# Reshaping a nanobody against a GrpB family protein

We began with a 124-residue nanobody that laid its long CDR3 across the strands and helices of a GrpB family protein, while CDR1, CDR2 and part of the framework met nearby loops and a helix.

Target: MPTFEEITRHTEPDPDGNPWVQGPPPSAVVELVPYNPQWPQRYRDLVEAVREALGTAVLATQHVGSTSVPGLAAKDVIDIDLTVADPRDEAAYVPALERLGYVLVIREPWWHEHRCLRLEDPAANLHVFGPDCPEIIRHRMFRDWLRDNPDDRALYERGKRAAIPGGGTMMAYNLRKQDVIREIYERMFRAAGML

Starting nanobody: QVQLQESGGGLVQPGGSLRLSCAASGFTLRNSDMSWVRQAPGEGREWVSGIYGRGGTADYADSVKGRFTIARDNVKNTLYLLMDSLKSDDTAVYYCAKMSIPPGSPDGIPHVSWGQGTQVTVSS

Co-folded model of the target and the binder:
């Protein structure tokens, strides 16, 4: 079980690491769509296929990101956390996921041994972590916080919408929304008694 | 560890040009996502331009497209912003920023390391 310090730390990736397996993504305009009530079912269908392909290699899954929060506008991409025994053992999961159409796009050995596989249709990001990873806890806490706290959910949506105008792509968008996210994380961690 | 030092700001007339520099230490600039961000008095921060590590794709805010060019010198470990056709609206403190975005955090916090800033003043 990770410590409160490990959970609340905003861990910086290795400054010399290159996570992009397929090269950096092309520039793309960020588009938010209204919450889609079909997103929970899309998540379940995606996980069903993953569990069928990987069998006992799947230790856990969870729906994360903005599509996991009812009533919150989001990019139309399902984010999934997949827990496997050892993310370093790519042979245990990557070939089977590739047969479903996933492509390994991110490898971060310096940051929780994280991998991300992307599916284009339906659009999904499959984030691979090991057991007891603090980041999985952070993802679940943030999701549950926004589900239970309408004021912060509304604040986050306003922050995301405000981050889109002015040009640029994901880099600009992420920079523009960082203060709102930091404020919500701070409030969430304090409410949990971790700070 | 990560240190960023901007220079090259100053007073310039409308239509003029400046080149800002950001000397980086504590990391390899070629591998890092870098941005220029500006803040005018009484305003929030405005992202101006960014360049992705490895591959070097550049991107620009609408307000500066066609006038500004982001570039880097990997030998000197220095990021540049070449500013042409300057307007009074460009008056701001310009910051160099190293962006570390954990891709495994879909609603995660970008870690941003900031320089001290350099003042650009465009006066008529």
């Amino acid at each position: 079980m990770p410590t409160f310090e490990e959970i609340t730390r905003h861990t910086e990736p290795d400054p010399d690491g290159n996570p992009w397996v397929q090269g950096p993504p092309p520039s793309a305009v960020v588009e938010l769509v209204p919450y889609n009530p079909q997103w929970p079912q899309r998540y379940r269908d995606l996980v069903e296929a993953v569990r069928e392909a990987l069998g006992t290699a799947v230790l856990a899954t969870q729906h994360v990101g903005s599509t996991s929060v009812p009533g919150l506008a989001a990019k139309d991409v399902i984010d999934i956390d997949l827990t496997v025994a050892d993310p370093r053992d790519e042979a245990a999961y990557v070939p089977a996921l590739e047969r479903l159409g996933y492509v390994l796009v991110i490898r971060e050995p310096w940051w929780h041994e994280h991998r991300c596989l992307r599916l284009e249709d339906p659009a999904a990001n499959l984030h691979v972590f090991g057991p007891d990873c603090p980041e999985i806890i952070r993802h679940r806490m943030f999701r549950d916080w926004l589900r239970d706290n309408p004021d912060d959910r509304a604040l986050y949506e306003r922050g995301k919408r405000a981050a889109i105008p002015g040009g640029g792509t994901m880099m600009a968008y992420n920079l523009r929304k960082q203060d709102v996210i930091r404020e919500i994380y701070e409030r969430m961690f304090r409410a949990a008694g971790m700070l | 560890q990560v240190q960023l030092q901007e220079s090259g700001g100053g007073l310039v007339q409308p239509g003029g040009s400046l080149r800002l520099s950001c000397a980086a230490s504590g990391f390899t600039l070629r591998n890092s996502d870098m941005s220029w961000v500006r803040q005018a008095p009484g305003e929030g921060r405005e992202w101006v331009s960014g360049i992705y590590g490895r591959g070097g794709t550049a991107d620009y805010a609408d307000s500066v497209k066609g006038r500004f060019t982001i570039a880097r010198d990997n030998v000197k470990n220095t990021l540049y912003l070449l500013m042409d056709s300057l307007k009074s609206d460009d008056t701001a403190v310009y910051y160099c920023a190293k962006m570390s975005i954990p891709p495994g955090s879909p609603d995660g916090i970008p870690h941003v390391s900031w320089g001290q800033g350099t003042q650009v003043t465009v006066s008529s």

In the binder's CDR3, Pro106 and Asp107 sat against target His139, Phe142 and Tyr156. Binder Thr28 and Asp59 hydrogen-bonded to target Asp16 and Thr169, respectively, and binder Trp47, Tyr52 and Met99 covered the patch around target Met171 and Leu175. Numbering is sequential along each chain, with no antibody scheme. Every structure and every effect on binding here was computed, not measured.

## 1. T28E+D59P+S100V

The first mutant, T28E+D59P+S100V, was predicted to bind far worse than the start and had no reliable pose. It removed the side chains that hydrogen-bonded to target Asp16 and Thr169 and altered the one beside target Pro13. Losing those polar anchors was a plausible cause, though no mutation could be blamed individually.

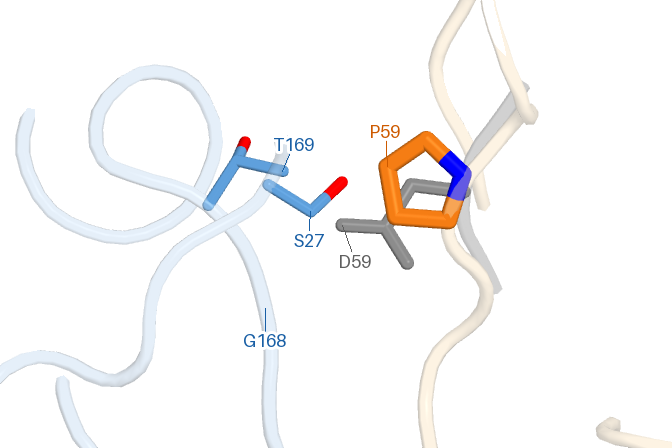
D59P near target Ser27, Gly168 and Thr169, with the old side chain gray, the new one orange and target residues blue. Throughout, dashed lines are the polar contacts of just the one model drawn; the text counts only contacts that most of the models share.

## 2. M99L

With M99L, predicted affinity fell. The methionine had touched target Met171 and Leu175, whereas leucine kept Met171 but traded Leu175 for Asn174. Binder Trp47 and Asp59 also lost contact with target Gly168, suggesting that the branched side chain shifted how the nanobody sat.

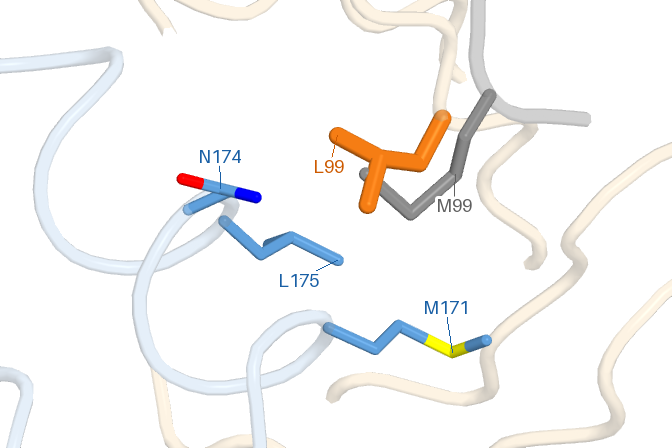
M99L beside target Met171, Asn174 and Leu175.

## 3. Y52E

Y52E brought a large predicted loss. The tyrosine had rested against target Met171, and with glutamate the binder could not be placed with confidence. A charged group was probably a poor substitute for a ring beside that nonpolar side chain.

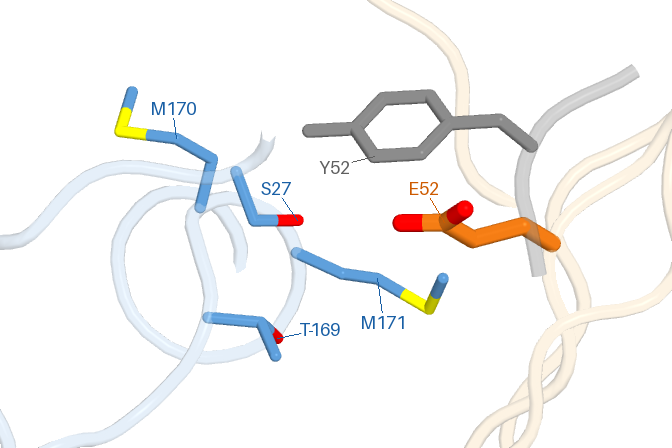
Y52E with target Ser27, Thr169, Met170 and Met171.

## 4. P103Y

P103Y was predicted to boost binding and became the running best. Tyrosine kept the proline's contacts with target Ile106 and Glu108 and also reached Pro19 and Trp20. The larger ring apparently covered nonpolar surface that had gone unused.

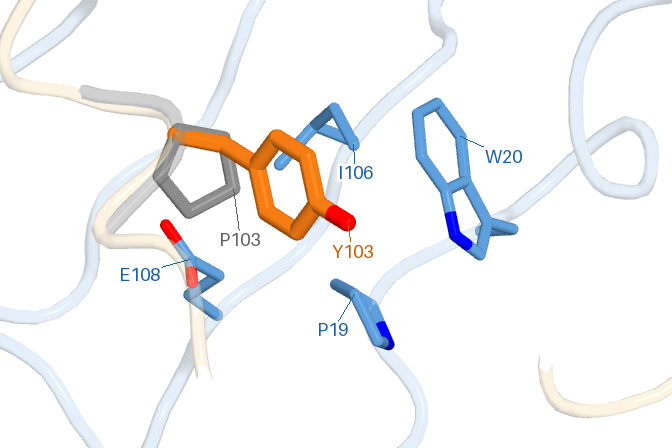
P103Y among target Pro19, Trp20, Ile106 and Glu108.

## 5. P102N

Added to that design, P102N was inferior by the score. Asparagine kept the proline's contact with target Trp111, touched target Pro13 and hydrogen-bonded to the backbone of target Thr11. These added contacts did not explain the decline.

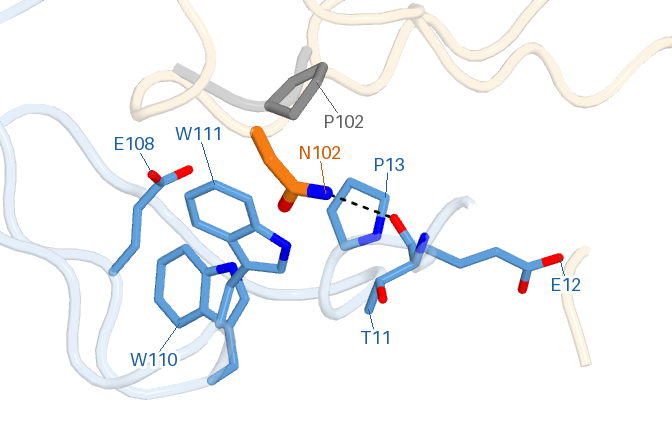
P102N near target Thr11, Pro13 and Trp111.

## 6. G50Y+I51R+I101V

Predicted affinity fell sharply with G50Y+I51R+I101V, and no dependable pose emerged. Binder Gly50 and Ile51 had only grazed target Met171, as binder Ile101 had target Glu108 and Asn174. New bulk and charge may have disturbed CDR2, but the mutations were not tested separately.

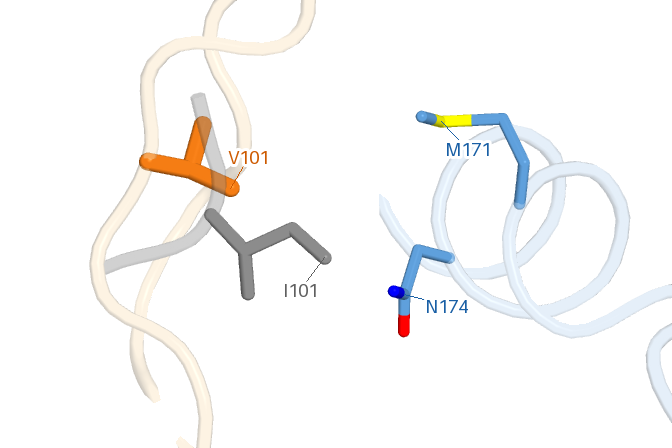
I101V beside target Met171 and Asn174.

## 7. D107F

D107F was predicted to bind far worse. Aspartate had touched target Phe142 and hydrogen-bonded to Tyr156. Phenylalanine bonded to Tyr156 through its backbone and reached further, to target Gly65, Val69, Arg143 and Leu146. Yet binder Asp59 and Asp62 lost hydrogen bonds to target Thr169 and Gly166, so fitting the ring may have pried up another part of the interface.

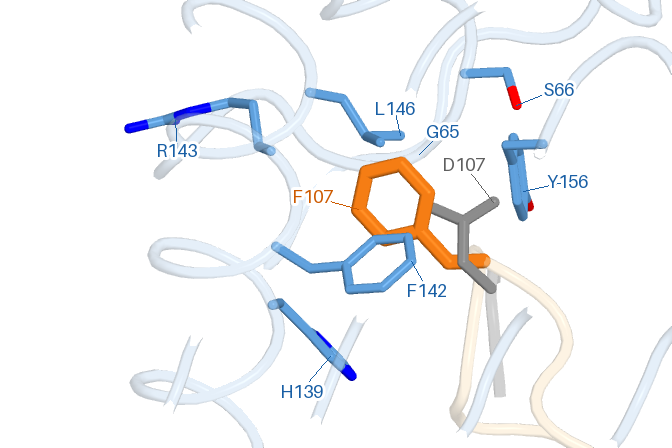
D107F among target Gly65, Phe142, Arg143, Leu146 and Tyr156.

## 8. D33V+S35M+G108F

D33V+S35M+G108F was predicted to diminish binding. Binder Val33 retained the contact with target Met171, binder Met35 joined it, and binder Phe108 reached target Met170. Meanwhile, binder Asp59 lost its hydrogen bonds to target Thr169, a cost the extra nonpolar contact apparently did not repay.

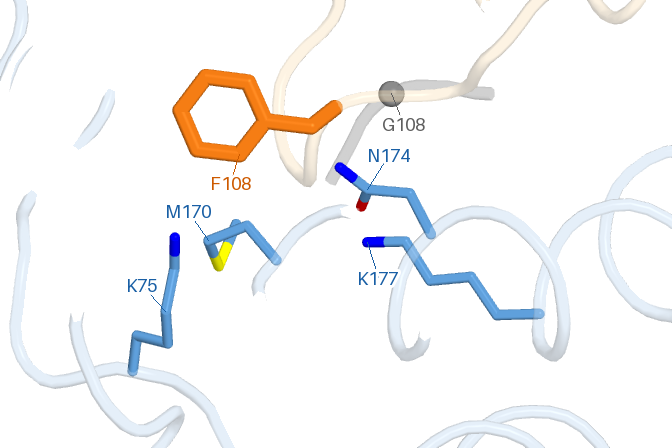
G108F near target Lys75, Met170, Asn174 and Lys177, with the old binder laid onto the new pose.

## 9. R54Y

R54Y left predicted binding about the same and was not kept. Arginine had touched target Asn18. Tyrosine also met target Pro19, Trp20 and Pro24 and hydrogen-bonded to the backbone from Asp16 to Asn18. Binder Lys98, however, lost its hydrogen bond to target Pro15, which may have offset the additions.

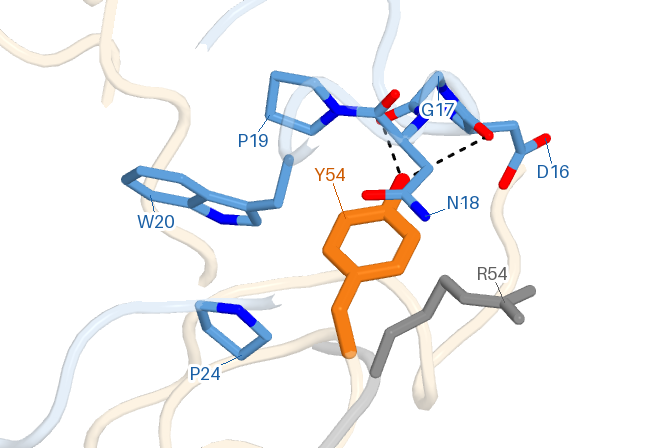
R54Y along target Asp16 to Trp20 and Pro24.

## 10. K98I

K98I was far inferior by the score, with no trustworthy pose. The lysine had lain against target Pro15 and hydrogen-bonded to its backbone. Isoleucine's side chain could not supply that bond, and its branching may also have unsettled the base of CDR3.

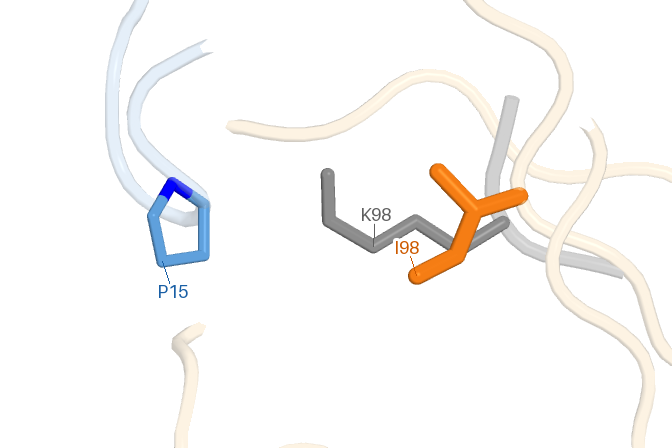
K98I beside target Pro15, with the mutant laid onto the earlier design's pose.

## 11. Y52V+Y103H+D107S

Y52V+Y103H+D107S produced a large predicted loss and left the pose uncertain. Each mutation shrank an engaged binder side chain: Tyr52 had met target Pro24 and Met171, Tyr103 the patch around target Trp20, and Asp107 target Phe142 and Tyr156. Their shares of the loss could not be separated.

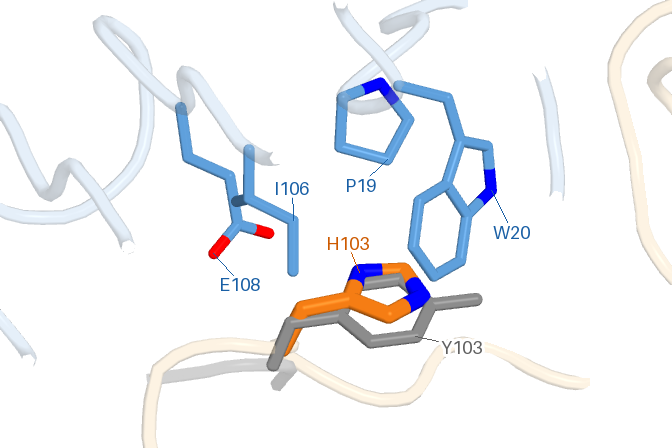
Y103H among target Pro19, Trp20, Ile106 and Glu108.

## 12. G55K

With G55K, predicted affinity dropped steeply and no clear placement remained. The glycine had made no consistent contact with the target, so lost contacts offered no explanation. The CDR2 turn may have needed glycine's backbone freedom.

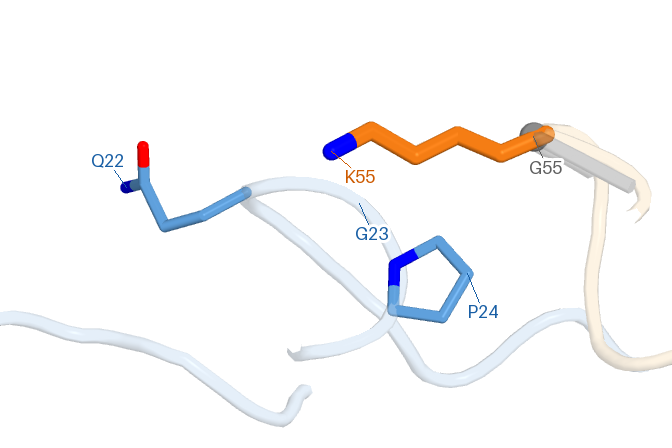
G55K near target Gln22, Gly23 and Pro24, with the mutant laid onto the earlier design's pose.

## 13. I101Y+I109L+P110V

I101Y+I109L+P110V was predicted to bind better, and these mutations joined P103Y in the running best. Binder Pro110 had rested on target Asn174 and Gln178, whereas Val110 formed backbone hydrogen bonds to target Gln178 and Arg182. Binder Leu109 kept most of isoleucine's contacts, and Tyr101 only brushed the target. Freeing a backbone NH by removing proline may have helped offset binder Asp107 losing target Tyr156, but the credit belonged to the set.

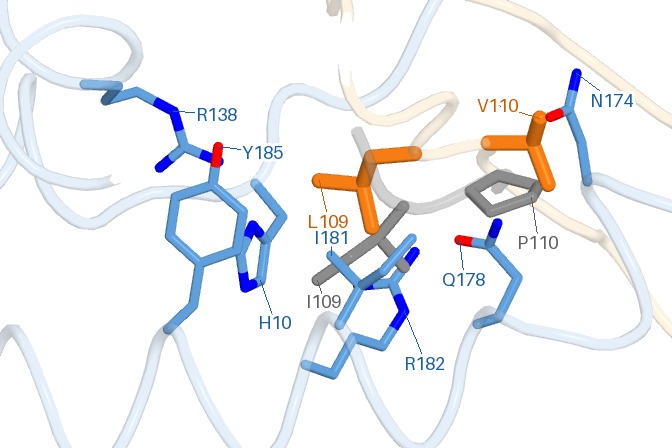
I109L+P110V near target His10, Gln178, Ile181, Arg182 and Tyr185.

## 14. L109W

L109W made no appreciable difference to predicted affinity, so leucine stayed. Tryptophan kept the contacts with target His10, Ile181 and Arg182 and added Tyr185. This site seemed to tolerate extra bulk without rewarding it.

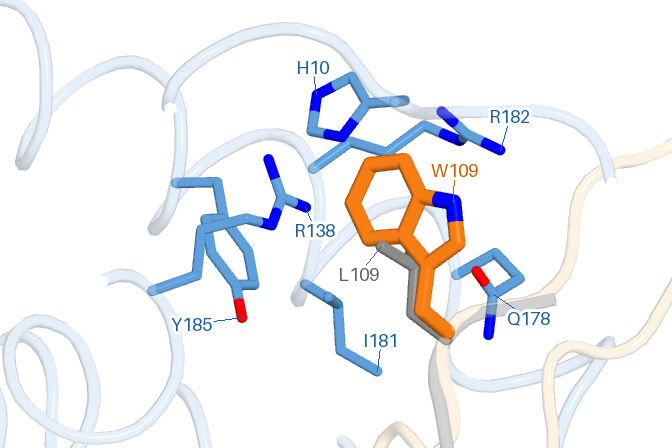
L109W among target His10, Ile181, Arg182 and Tyr185.

## 15. P102N

Tried again, P102N gave a predicted gain and was carried forward. As before, asparagine added target Pro13 and the Thr11 backbone to the proline's contact with Trp111. This time binder Tyr52 also hydrogen-bonded to target Thr169, and binder Tyr101 settled against target Asn174. Because asparagine's own contacts were the same in both mutants, the remodelled CDR3 around it probably made the difference.

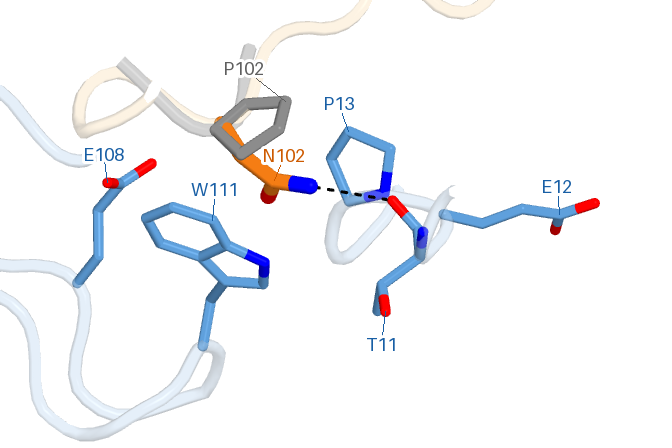
P102N with target Thr11, Pro13 and Trp111.

## 16. D59S

D59S was predicted to bind worse. Aspartate had touched target Gly168 and hydrogen-bonded to the backbone and side chain of Thr169. Serine hardly reached either residue, so it was probably too short to hold this loop.

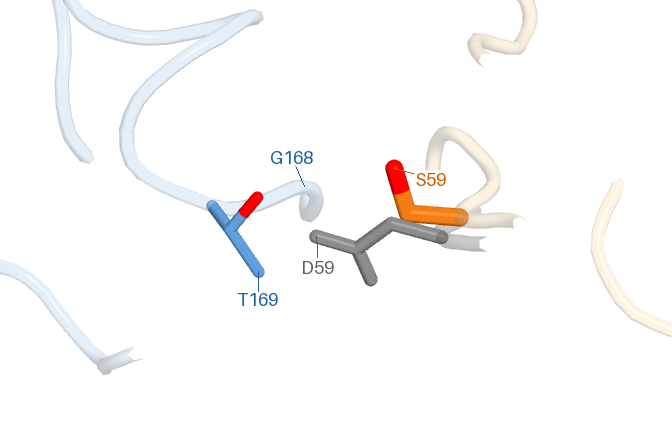
D59S beside target Gly168 and Thr169.

## 17. R54Y

Tried again, R54Y was superior by the score and became the running best. Arginine had by now been touching target Asn18 and Pro24. Tyrosine kept both, added target Trp20 and hydrogen-bonded to the Gly17 backbone, while binder Tyr52 gained a bond to the backbone of target Met170. Unlike in mutant 9, nothing was lost elsewhere, which may explain the different result.

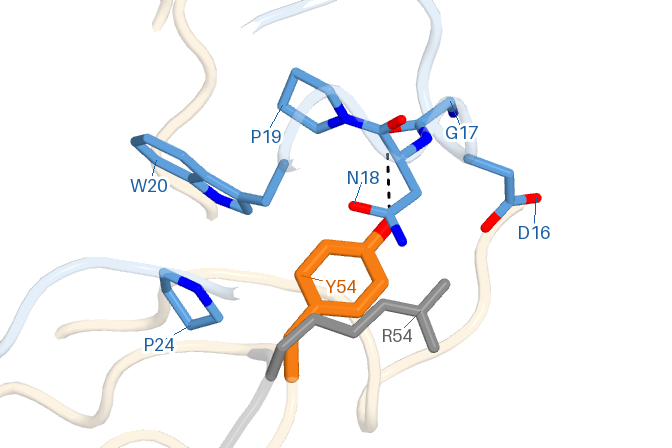
R54Y near target Gly17, Asn18, Trp20 and Pro24.

## What the predictions favored

The best design overall carried R54Y+I101Y+P102N+P103Y+I109L+P110V. It had a confidently modelled interface and was predicted to bind far better than the start.

Final nanobody: QVQLQESGGGLVQPGGSLRLSCAASGFTLRNSDMSWVRQAPGEGREWVSGIYGYGGTADYADSVKGRFTIARDNVKNTLYLLMDSLKSDDTAVYYCAKMSYNYGSPDGLVHVSWGQGTQVTVSS

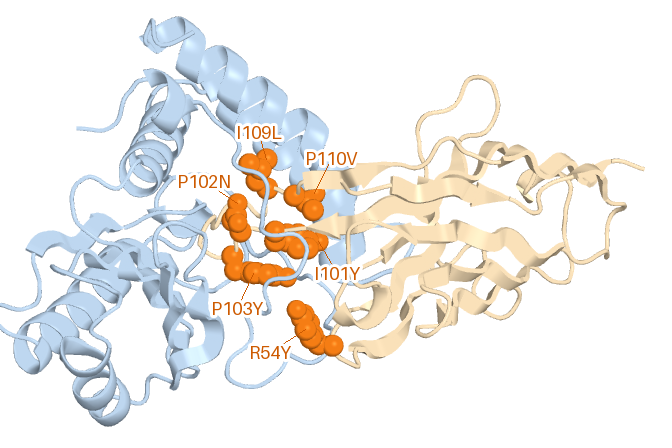
The final complex, with the target pale blue, the binder pale orange and side chains that differ from the start as orange spheres.

The predictions favored tyrosines at binder positions 54 and 103, against the target loop around Trp20. In CDR3 they favored Tyr101, Leu109 and Val110 together, with a nonpolar side chain at 109 and the backbone at 110 bonding to target Gln178 and Arg182. Binder Asn102 and Tyr54 helped only in later backgrounds, so a rejected mutation could deserve another try.

They also favored keeping binder Tyr52 and the flexible Met99 against target Met171, Asp59 at target Thr169, and Asp107 beside target Phe142, along with binder Gly55 and Lys98. The changes to avoid were a negative charge at 52, lysine at 55, a shorter side chain at 59, branched replacements at 98 or 99, and a bulky ring at 107. Added nonpolar contact was not favored when it came with a loosened hold on the target loop from Gly166 to Thr169.